# Substitutions in a minibinder against an Asgard FAD synthase

The target is FAD synthase from the Asgard group, possibly a single domain of it: MAGKRVLAAGKFDILHLGHIAYLEQARELAGEDGELIVVIARDSTIVRERGAPPVFPQEQRRRLVQSLRVVDKAVIGYEGADPSRIVTEYRPDVIALGYDQRLDVEKLQQQLRSHGITVDVVRLEKRSADGLSSSTRIRKRIIEYYKNNGTVR

The starting design is an 88-residue minibinder: QFEKGEYELLDALAEDMAKLSEDEVELFFKLIFRNLESGRIYNGYAFAVFDKNGNLLKVKPAYVPNVSEEVKQEAIKLIEEVYKKLRQ

Backbone model:
């Protein structure tokens, strides 16, 4: 079977094994000759949504994700909530949604069909990952570590 | 996340821009504050919407300390100045 271009997206602030599990599943969708492109949320998008900045700035987050073996290309997304621009630019065969990501799939596909673009959307499963698998849990672990052990050099 | 106390504004940096429509753009600003009691530096963030002629329509604070009205007005003026230079 011919390889597929798969588009994945996320904040990828403090990288953890939950991110890796998601990207590994997206890589599987692409197949042997396919391509996994990862869209990194902009700092402004994160601040707009969360009311607080990410730990790492967007270019650092992009570069870290670009270094992962399963990722062919990491790019900074566009401003705004409309995903059609990035999909129109990269023309993926598949959008891989994380198990908890929200997207109005029907609206997006309708917009793209009006431009002659068809894309499949696949919602991936939550896979178990050893260790810390969320930014919140990582931050809590770091805080507890210093409470219990003092300053570590 | 922000210490209590009074703050002064040190700088405003335009870090991102999005076209909202043919007539409006939204800039993402990093605002650099200093707490006057501790001397510590804090980064705040705000959005500012401008029309096609470069006029400021609205400032939307997103992540900022509580500041005096004087400091708010200083932030607005600096945001306008920064965008004016970017348009040149």
């Amino acid at each position: 079977m011919a390889g597929k271009r798969v588009l994945a997206a996320g904040k990828f602030d403090i990288l953890h094994l939950g991110h890796i599990a998601y990207l590994e599943q997206a890589r599987e969708l692409a197949g042997e000759d396919g391509e996994l492109i990862v869209v990194i949320a902009r700092d402004s998008t994160i601040v707009r949504e969360r009311g607080a900045p990410p730990v790492f700035p967007q270019e650092q987050r992009r570069r870290l994700v670009q270094s992962l073996r399963v990722v062919d290309k990491a790019v900074i997304g566009y401003e705004g909530a409309d995903p059609s621009r990035i999909v129109t630019e990269y023309r993926p065969d598949v959008i891989a949604l994380g198990y908890d990501q929200r997207l109005d799939v029907e609206k997006l596909q309708q917009q793209l069909r009006s431009h002659g673009i068809t894309v499949d959307v696949v919602r991936l499963e939550k896979r178990s990952a050893d260790g810390l698998s969320s930014s919140t849990r990582i931050r809590k672990r770091i805080i507890e570590y210093y409470k219990n052990n003092g300053t570590v050099r | 996340q922000f210490e209590k106390g009074e703050y002064e504004l040190l700088d405003a940096l335009a870090e991102d821009m999005a076209k909202l429509s043919e007539d409006e753009v939204e800039l993402f600003f990093k605002l650099i504050f200093r707490n006057l009691e501790s001397g510590r530096i804090y980064n705040g963030y705000a959005f500012a919407v401008f029309d096609k002629n470069g006029n400021l329509l609205k400032v939307k604070p997103a992540y900022v300390p509580n500041v005096s009205e004087e400091v708010k007005q200083e932030a607005i003026k600096l945001i306008e100045e920064v965008y004016k230079k970017l348009r040149q």

All structures and binding effects here are computational predictions, with no experimental measurements behind them.

Candidate 1 makes the substitutions F28H, F47L and Y63F in the starting design, and predicted affinity decreases sharply. In the starting binder, F28 rests against target D43, S44 and V47, F47 against target S44, V47 and R48, and Y63 against target A52 and P53. These aromatic residues sit on three different strands. The variant has no reliable docked position, so its contacts cannot be read. A smaller, more polar ring at 28 and no ring at 47 may weaken the packing, but the three effects cannot be separated.

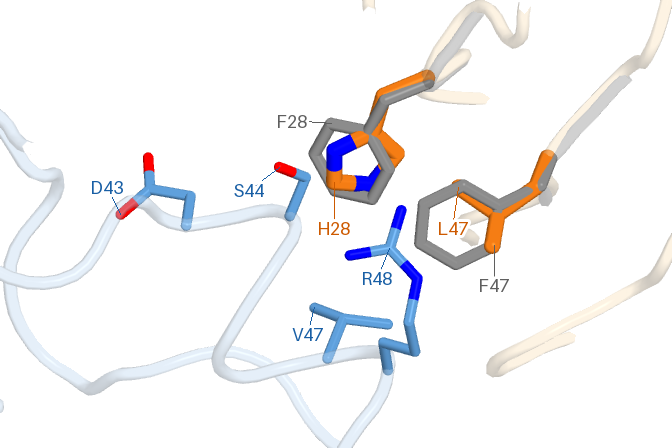
F28H and F47L are overlaid on the earlier design's pose beside target D43, S44, V47 and R48, with old side chains gray, new ones orange and target residues blue. Dashes in these pictures mark polar contacts in a single prediction; the text counts only contacts that most of the models share.

Candidate 2, V64A, is far inferior to the starting design by the score. Binder V64 lies in a loop and makes no persistent contact with the target, yet the alanine variant cannot be placed with confidence. Contacts do not explain this. The valine may support the binder's fold next to Y63.

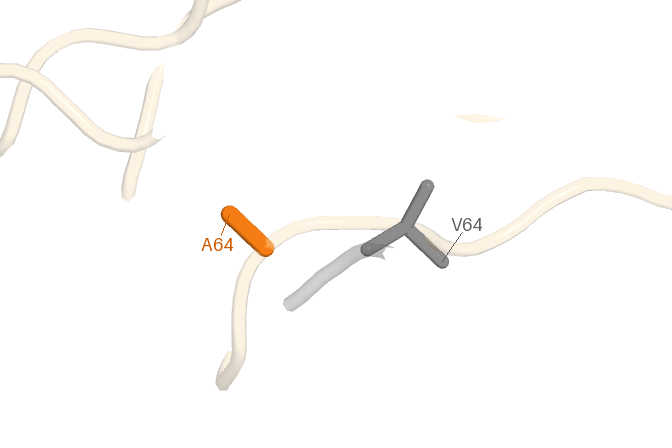
V64A is overlaid on the earlier design's pose, with no target residue near enough to draw.

Candidate 3 pairs D16W with M17R, and predicted affinity decreases greatly. Binder D16, on the first strand, forms a salt bridge with target R42 and a hydrogen bond with target S44, although it also sits near the like charge of target E79. Binder M17 only grazes E79. No dependable binding arrangement emerges for the variant. Tryptophan cannot replace the carboxylate's charge pairing, which is a plausible cause, though the new arginine may contribute.

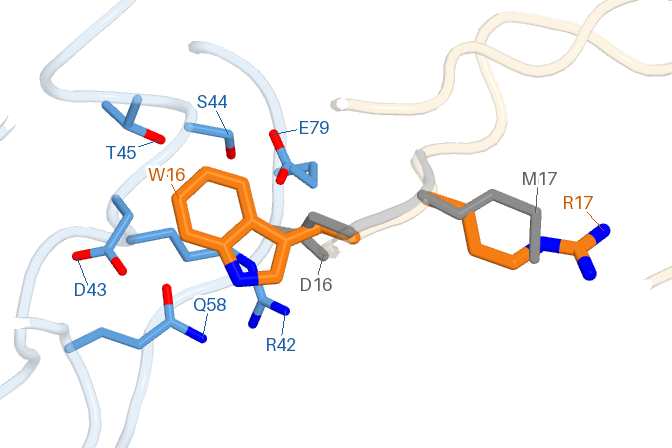
D16W and M17R are overlaid on the earlier design's pose, with target R42, D43, S44, T45, Q58 and E79.

Candidate 4 combines F28W, A62L and Y63S, and the result is much inferior by the score. Binder A62, on the fourth strand, makes only glancing contact with target V47 and G51. The substitutions add bulk there and at 28, while removing the ring that covers target A52 and P53. The variant's placement is uncertain, so crowding and lost packing both remain possible explanations.

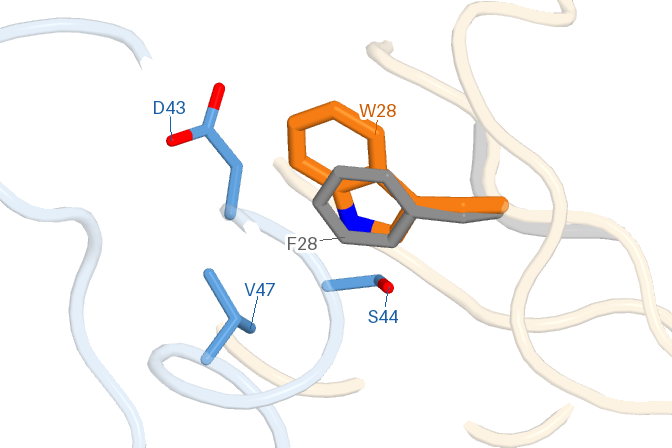
F28W is overlaid on the earlier design's pose beside target D43, S44 and V47.

Candidate 5 carries D16S, E26D and F47T. Predicted affinity decreases steeply, and the model finds no convincing pose. In the starting binder, D16 and E26 form salt bridges with target R42 and R48, respectively. Serine removes the first charge, aspartate shortens the reach of the second, and threonine offers much less packing surface than F47. Any of these could account for the loss.

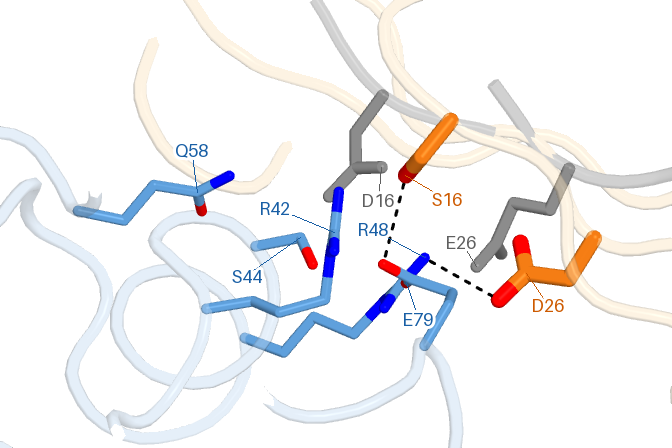
D16S and E26D are shown with target R42, S44, R48, Q58 and E79.

Candidate 6 makes the single substitution F47Y, and predicted affinity increases. Like the phenylalanine, binder Y47 lies against target V47 and R48. It exchanges packing on target S44 for hydrogen bonds to the backbone of S44 and R48. The likely benefit is that the ring keeps most of its nonpolar contact while the hydroxyl finds polar partners on the target helix. This design becomes the current lead.

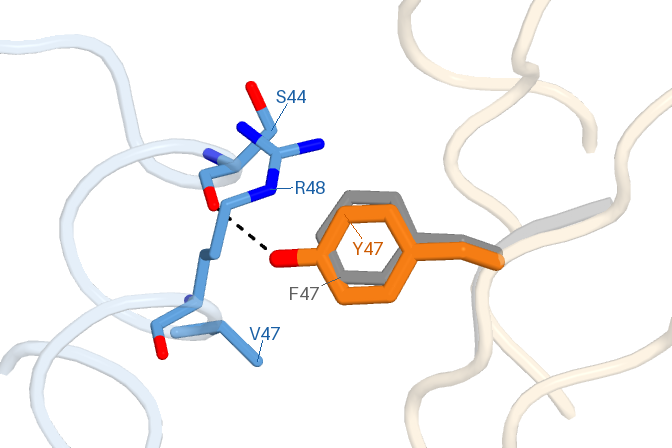
F47Y is shown with target S44, V47 and R48.

Candidate 7 adds F2L and V82I to the current lead and is far inferior by the score. Binder position 2 is in a loop and position 82 is in a helix, and neither holds a contact with the target before or after. The interface offers no explanation, and an effect on the binder's own packing is only a guess.

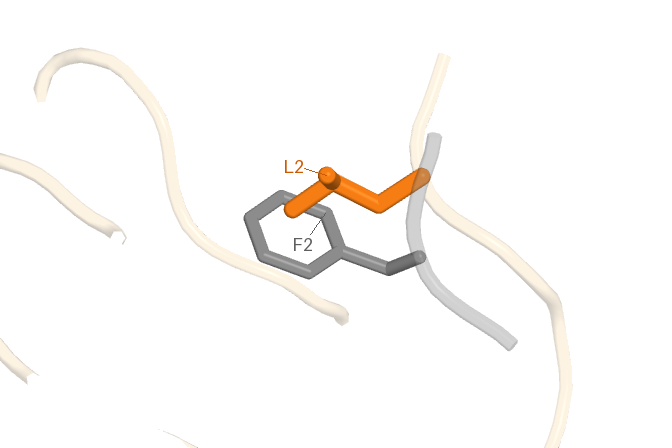
F2L is shown, with no target residue within drawing range.

Candidate 8 introduces A18R and P61F, and it is superior to the current lead by the score. On the binder's first strand, A18 touches only target E79, whereas R18 lies along both E79 and R48. The longer side chain may supply enough extra packing to offset the positive charge it brings near R48. An unfavorable approach between binder E26 and target E79 also disappears. Binder position 61, on the fourth strand, has no lasting target contact in either form, but an indirect contribution cannot be excluded. Both substitutions join Y47 in the current lead.

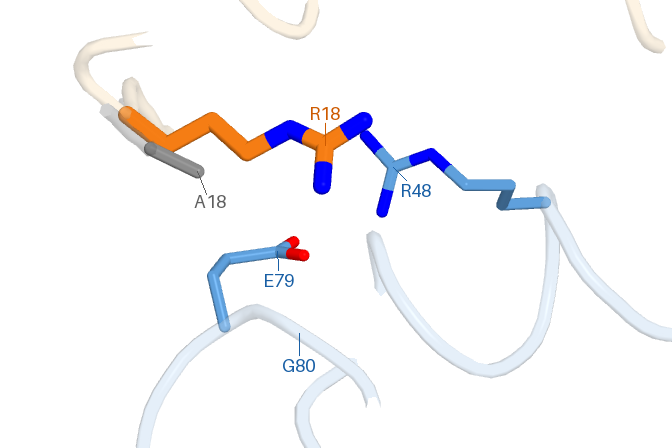
A18R is shown with target R48, E79 and G80.

Candidate 9 tries D16Y, Y45D and Y47V, bringing a large decrease in predicted affinity. Binder Y45, on the third strand, normally rests on target P53, and aspartate is a poor chemical match for a proline ring. The variant also gives up the carboxylate that pairs with target R42 and the tyrosine that bonds to the target backbone. With no trustworthy pose, these losses cannot be ranked.

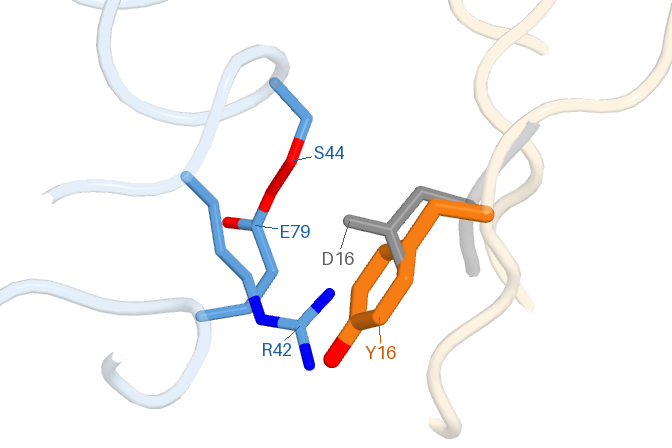
D16Y is overlaid on the earlier design's pose beside target R42, S44 and E79.

Candidate 10 consists of R18V and V64L, and predicted affinity decreases. Binder V18 keeps contact with target E79 and gains G80, but no longer reaches R48. Binder Y45 picks up target V47, while position 64 still has no stable target contact. Removing the charge clash with R48 is not enough to improve this variant. That fits a useful packing role for R18, although the leucine could also be responsible.

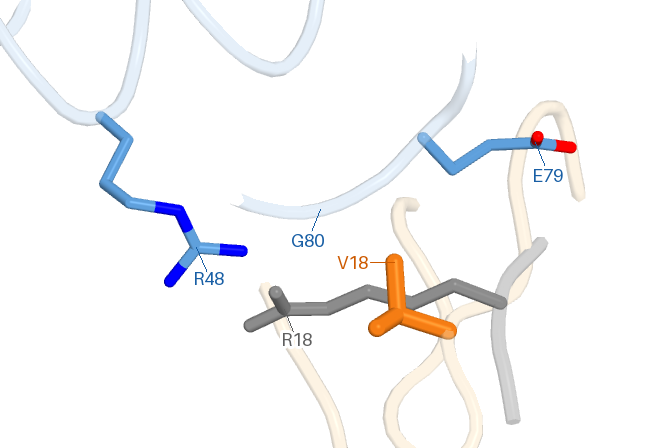
R18V is shown with target R48, E79 and G80.

Candidate 11, with D16S, E26A and Y47D, is markedly inferior by the score. It removes both binder acids that pair with target R42 and R48, and puts a carboxylate where a ring lay against the nonpolar target V47. The binder no longer settles into a well-defined position. The new acid at 47 apparently cannot make up for the combined losses.

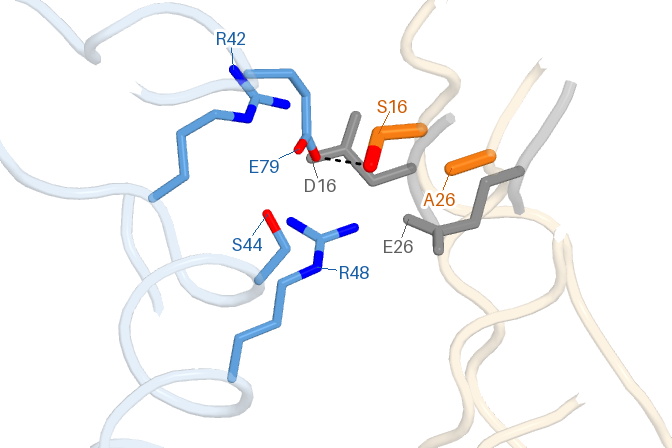
D16S and E26A are shown with target R42, S44, R48 and E79.

Candidate 12 brings together E6D, I41E and Y47F, and predicted affinity increases over the current lead. Binder F47 gives up the backbone hydrogen bonds and again packs against target S44, V47 and R48. Binder positions 6, in a loop, and 41, on the third strand, make no sustained target contact before or after. The contacts leave the gain unexplained. Tyrosine was superior when tested alone, so the two other substitutions or the changed background may matter. All three are carried into the current lead, alongside R18 and F61.

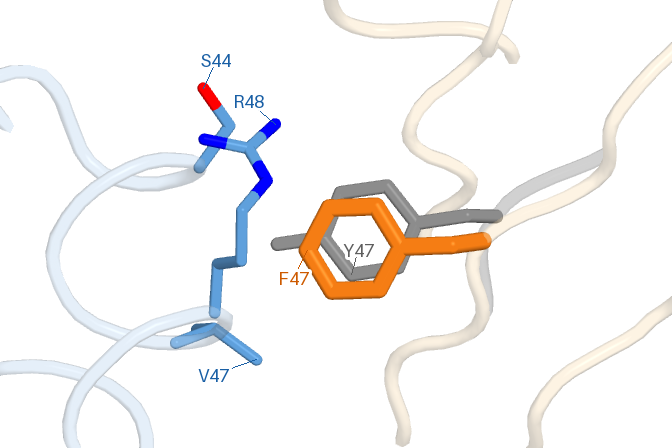
Y47F is shown with target S44, V47 and R48.

Candidate 13 applies D16G and F47W, and predicted affinity decreases substantially. Binder G16 loses the salt bridge to target R42 and the hydrogen bond to S44, only brushing R42 and E79. Binder W47 retains target V47 and R48 but loses S44, and binder R18 slips off R48. Binder E15 gains a backbone hydrogen bond with target R42 but approaches the like charge of D43, and binder Y45 gains contact with target V47. This rearrangement seems a poor replacement for the original contacts, though either substitution could drive the decline.

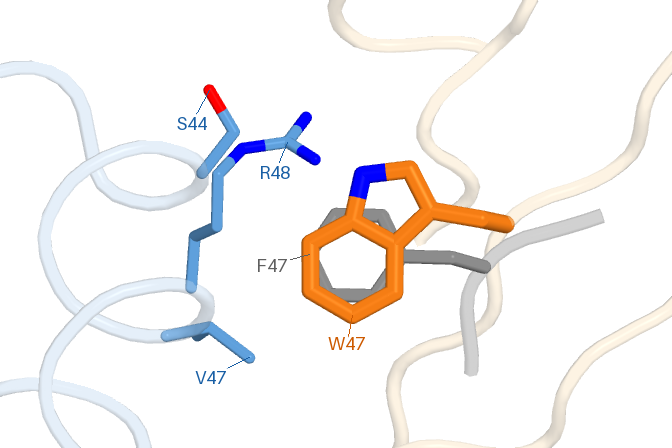
F47W is shown with target S44, V47 and R48.

Candidate 14, M17Y, leaves predicted affinity essentially unchanged. Tyrosine skims target E79 just as methionine does, so the ring appears to add no useful contact. The current lead keeps M17.

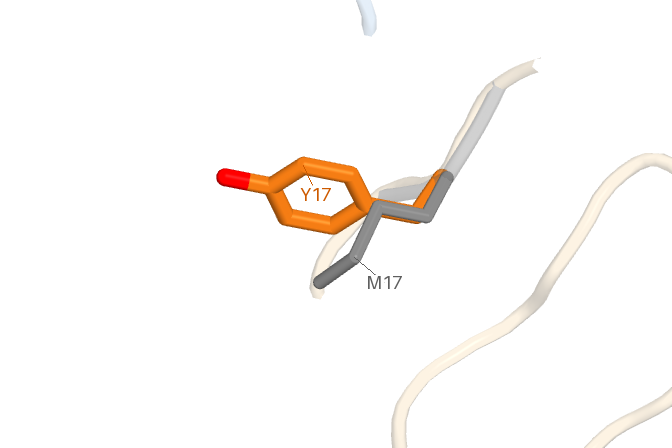
M17Y is shown, with no target residue close enough to appear.

Candidate 15 changes only F28L and is far inferior by the score. Binder L28 keeps target S44 but loses D43 and V47, and binder F47 also loses its contact with S44. Hydrophobicity alone appears insufficient here. The broad phenyl ring probably both spans this stretch of target helix and helps seat F47.

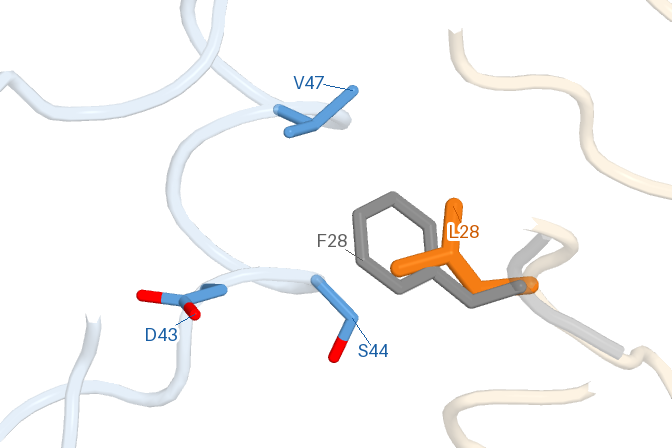
F28L is shown with target D43, S44 and V47.

Candidate 12 is the best design overall. It differs from the start by E6D, A18R, I41E and P61F, has a confidently modelled interface, and is far superior by the score.

Its sequence is: QFEKGDYELLDALAEDMRKLSEDEVELFFKLIFRNLESGREYNGYAFAVFDKNGNLLKVKFAYVPNVSEEVKQEAIKLIEEVYKKLRQ

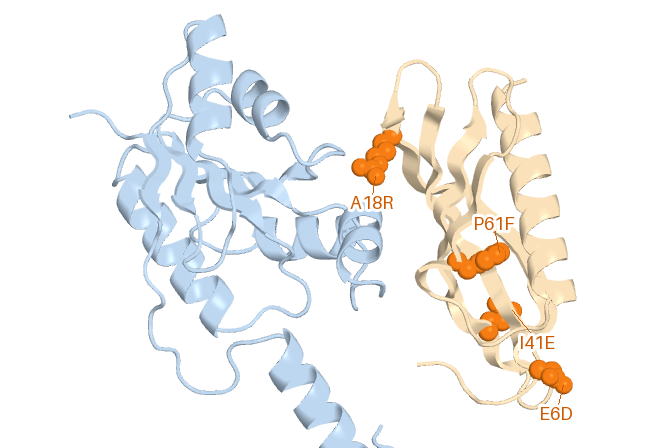
The final complex is shown with the target pale blue, the binder pale orange and side chains that differ from the start as orange spheres.

The predictions favor a binder that lays aromatic rings from its strands across the target helix bearing D43, S44, V47 and R48. The clearest case is phenylalanine at binder position 28, where leucine alone is costly. Binder position 47 suits phenylalanine or tyrosine, and every variant with another residue there is far inferior, always with other substitutions present. Binder Y45 and Y63 extend the interface over the target's A52 and P53 loop, though neither is tested alone.

Around these rings, the predictions favor acids at binder positions 16 and 26 to meet target R42 and R48, and a long side chain such as arginine at 18 to reach target R48 and E79. These preferences rest on contacts and combined substitutions. Binder position 17 accepts tyrosine without benefit. The modelled results argue against removing the acids, shrinking the central rings, or assuming that residues without target contacts are free to change: V64A and the F2L and V82I pair both cause large decreases in predicted affinity.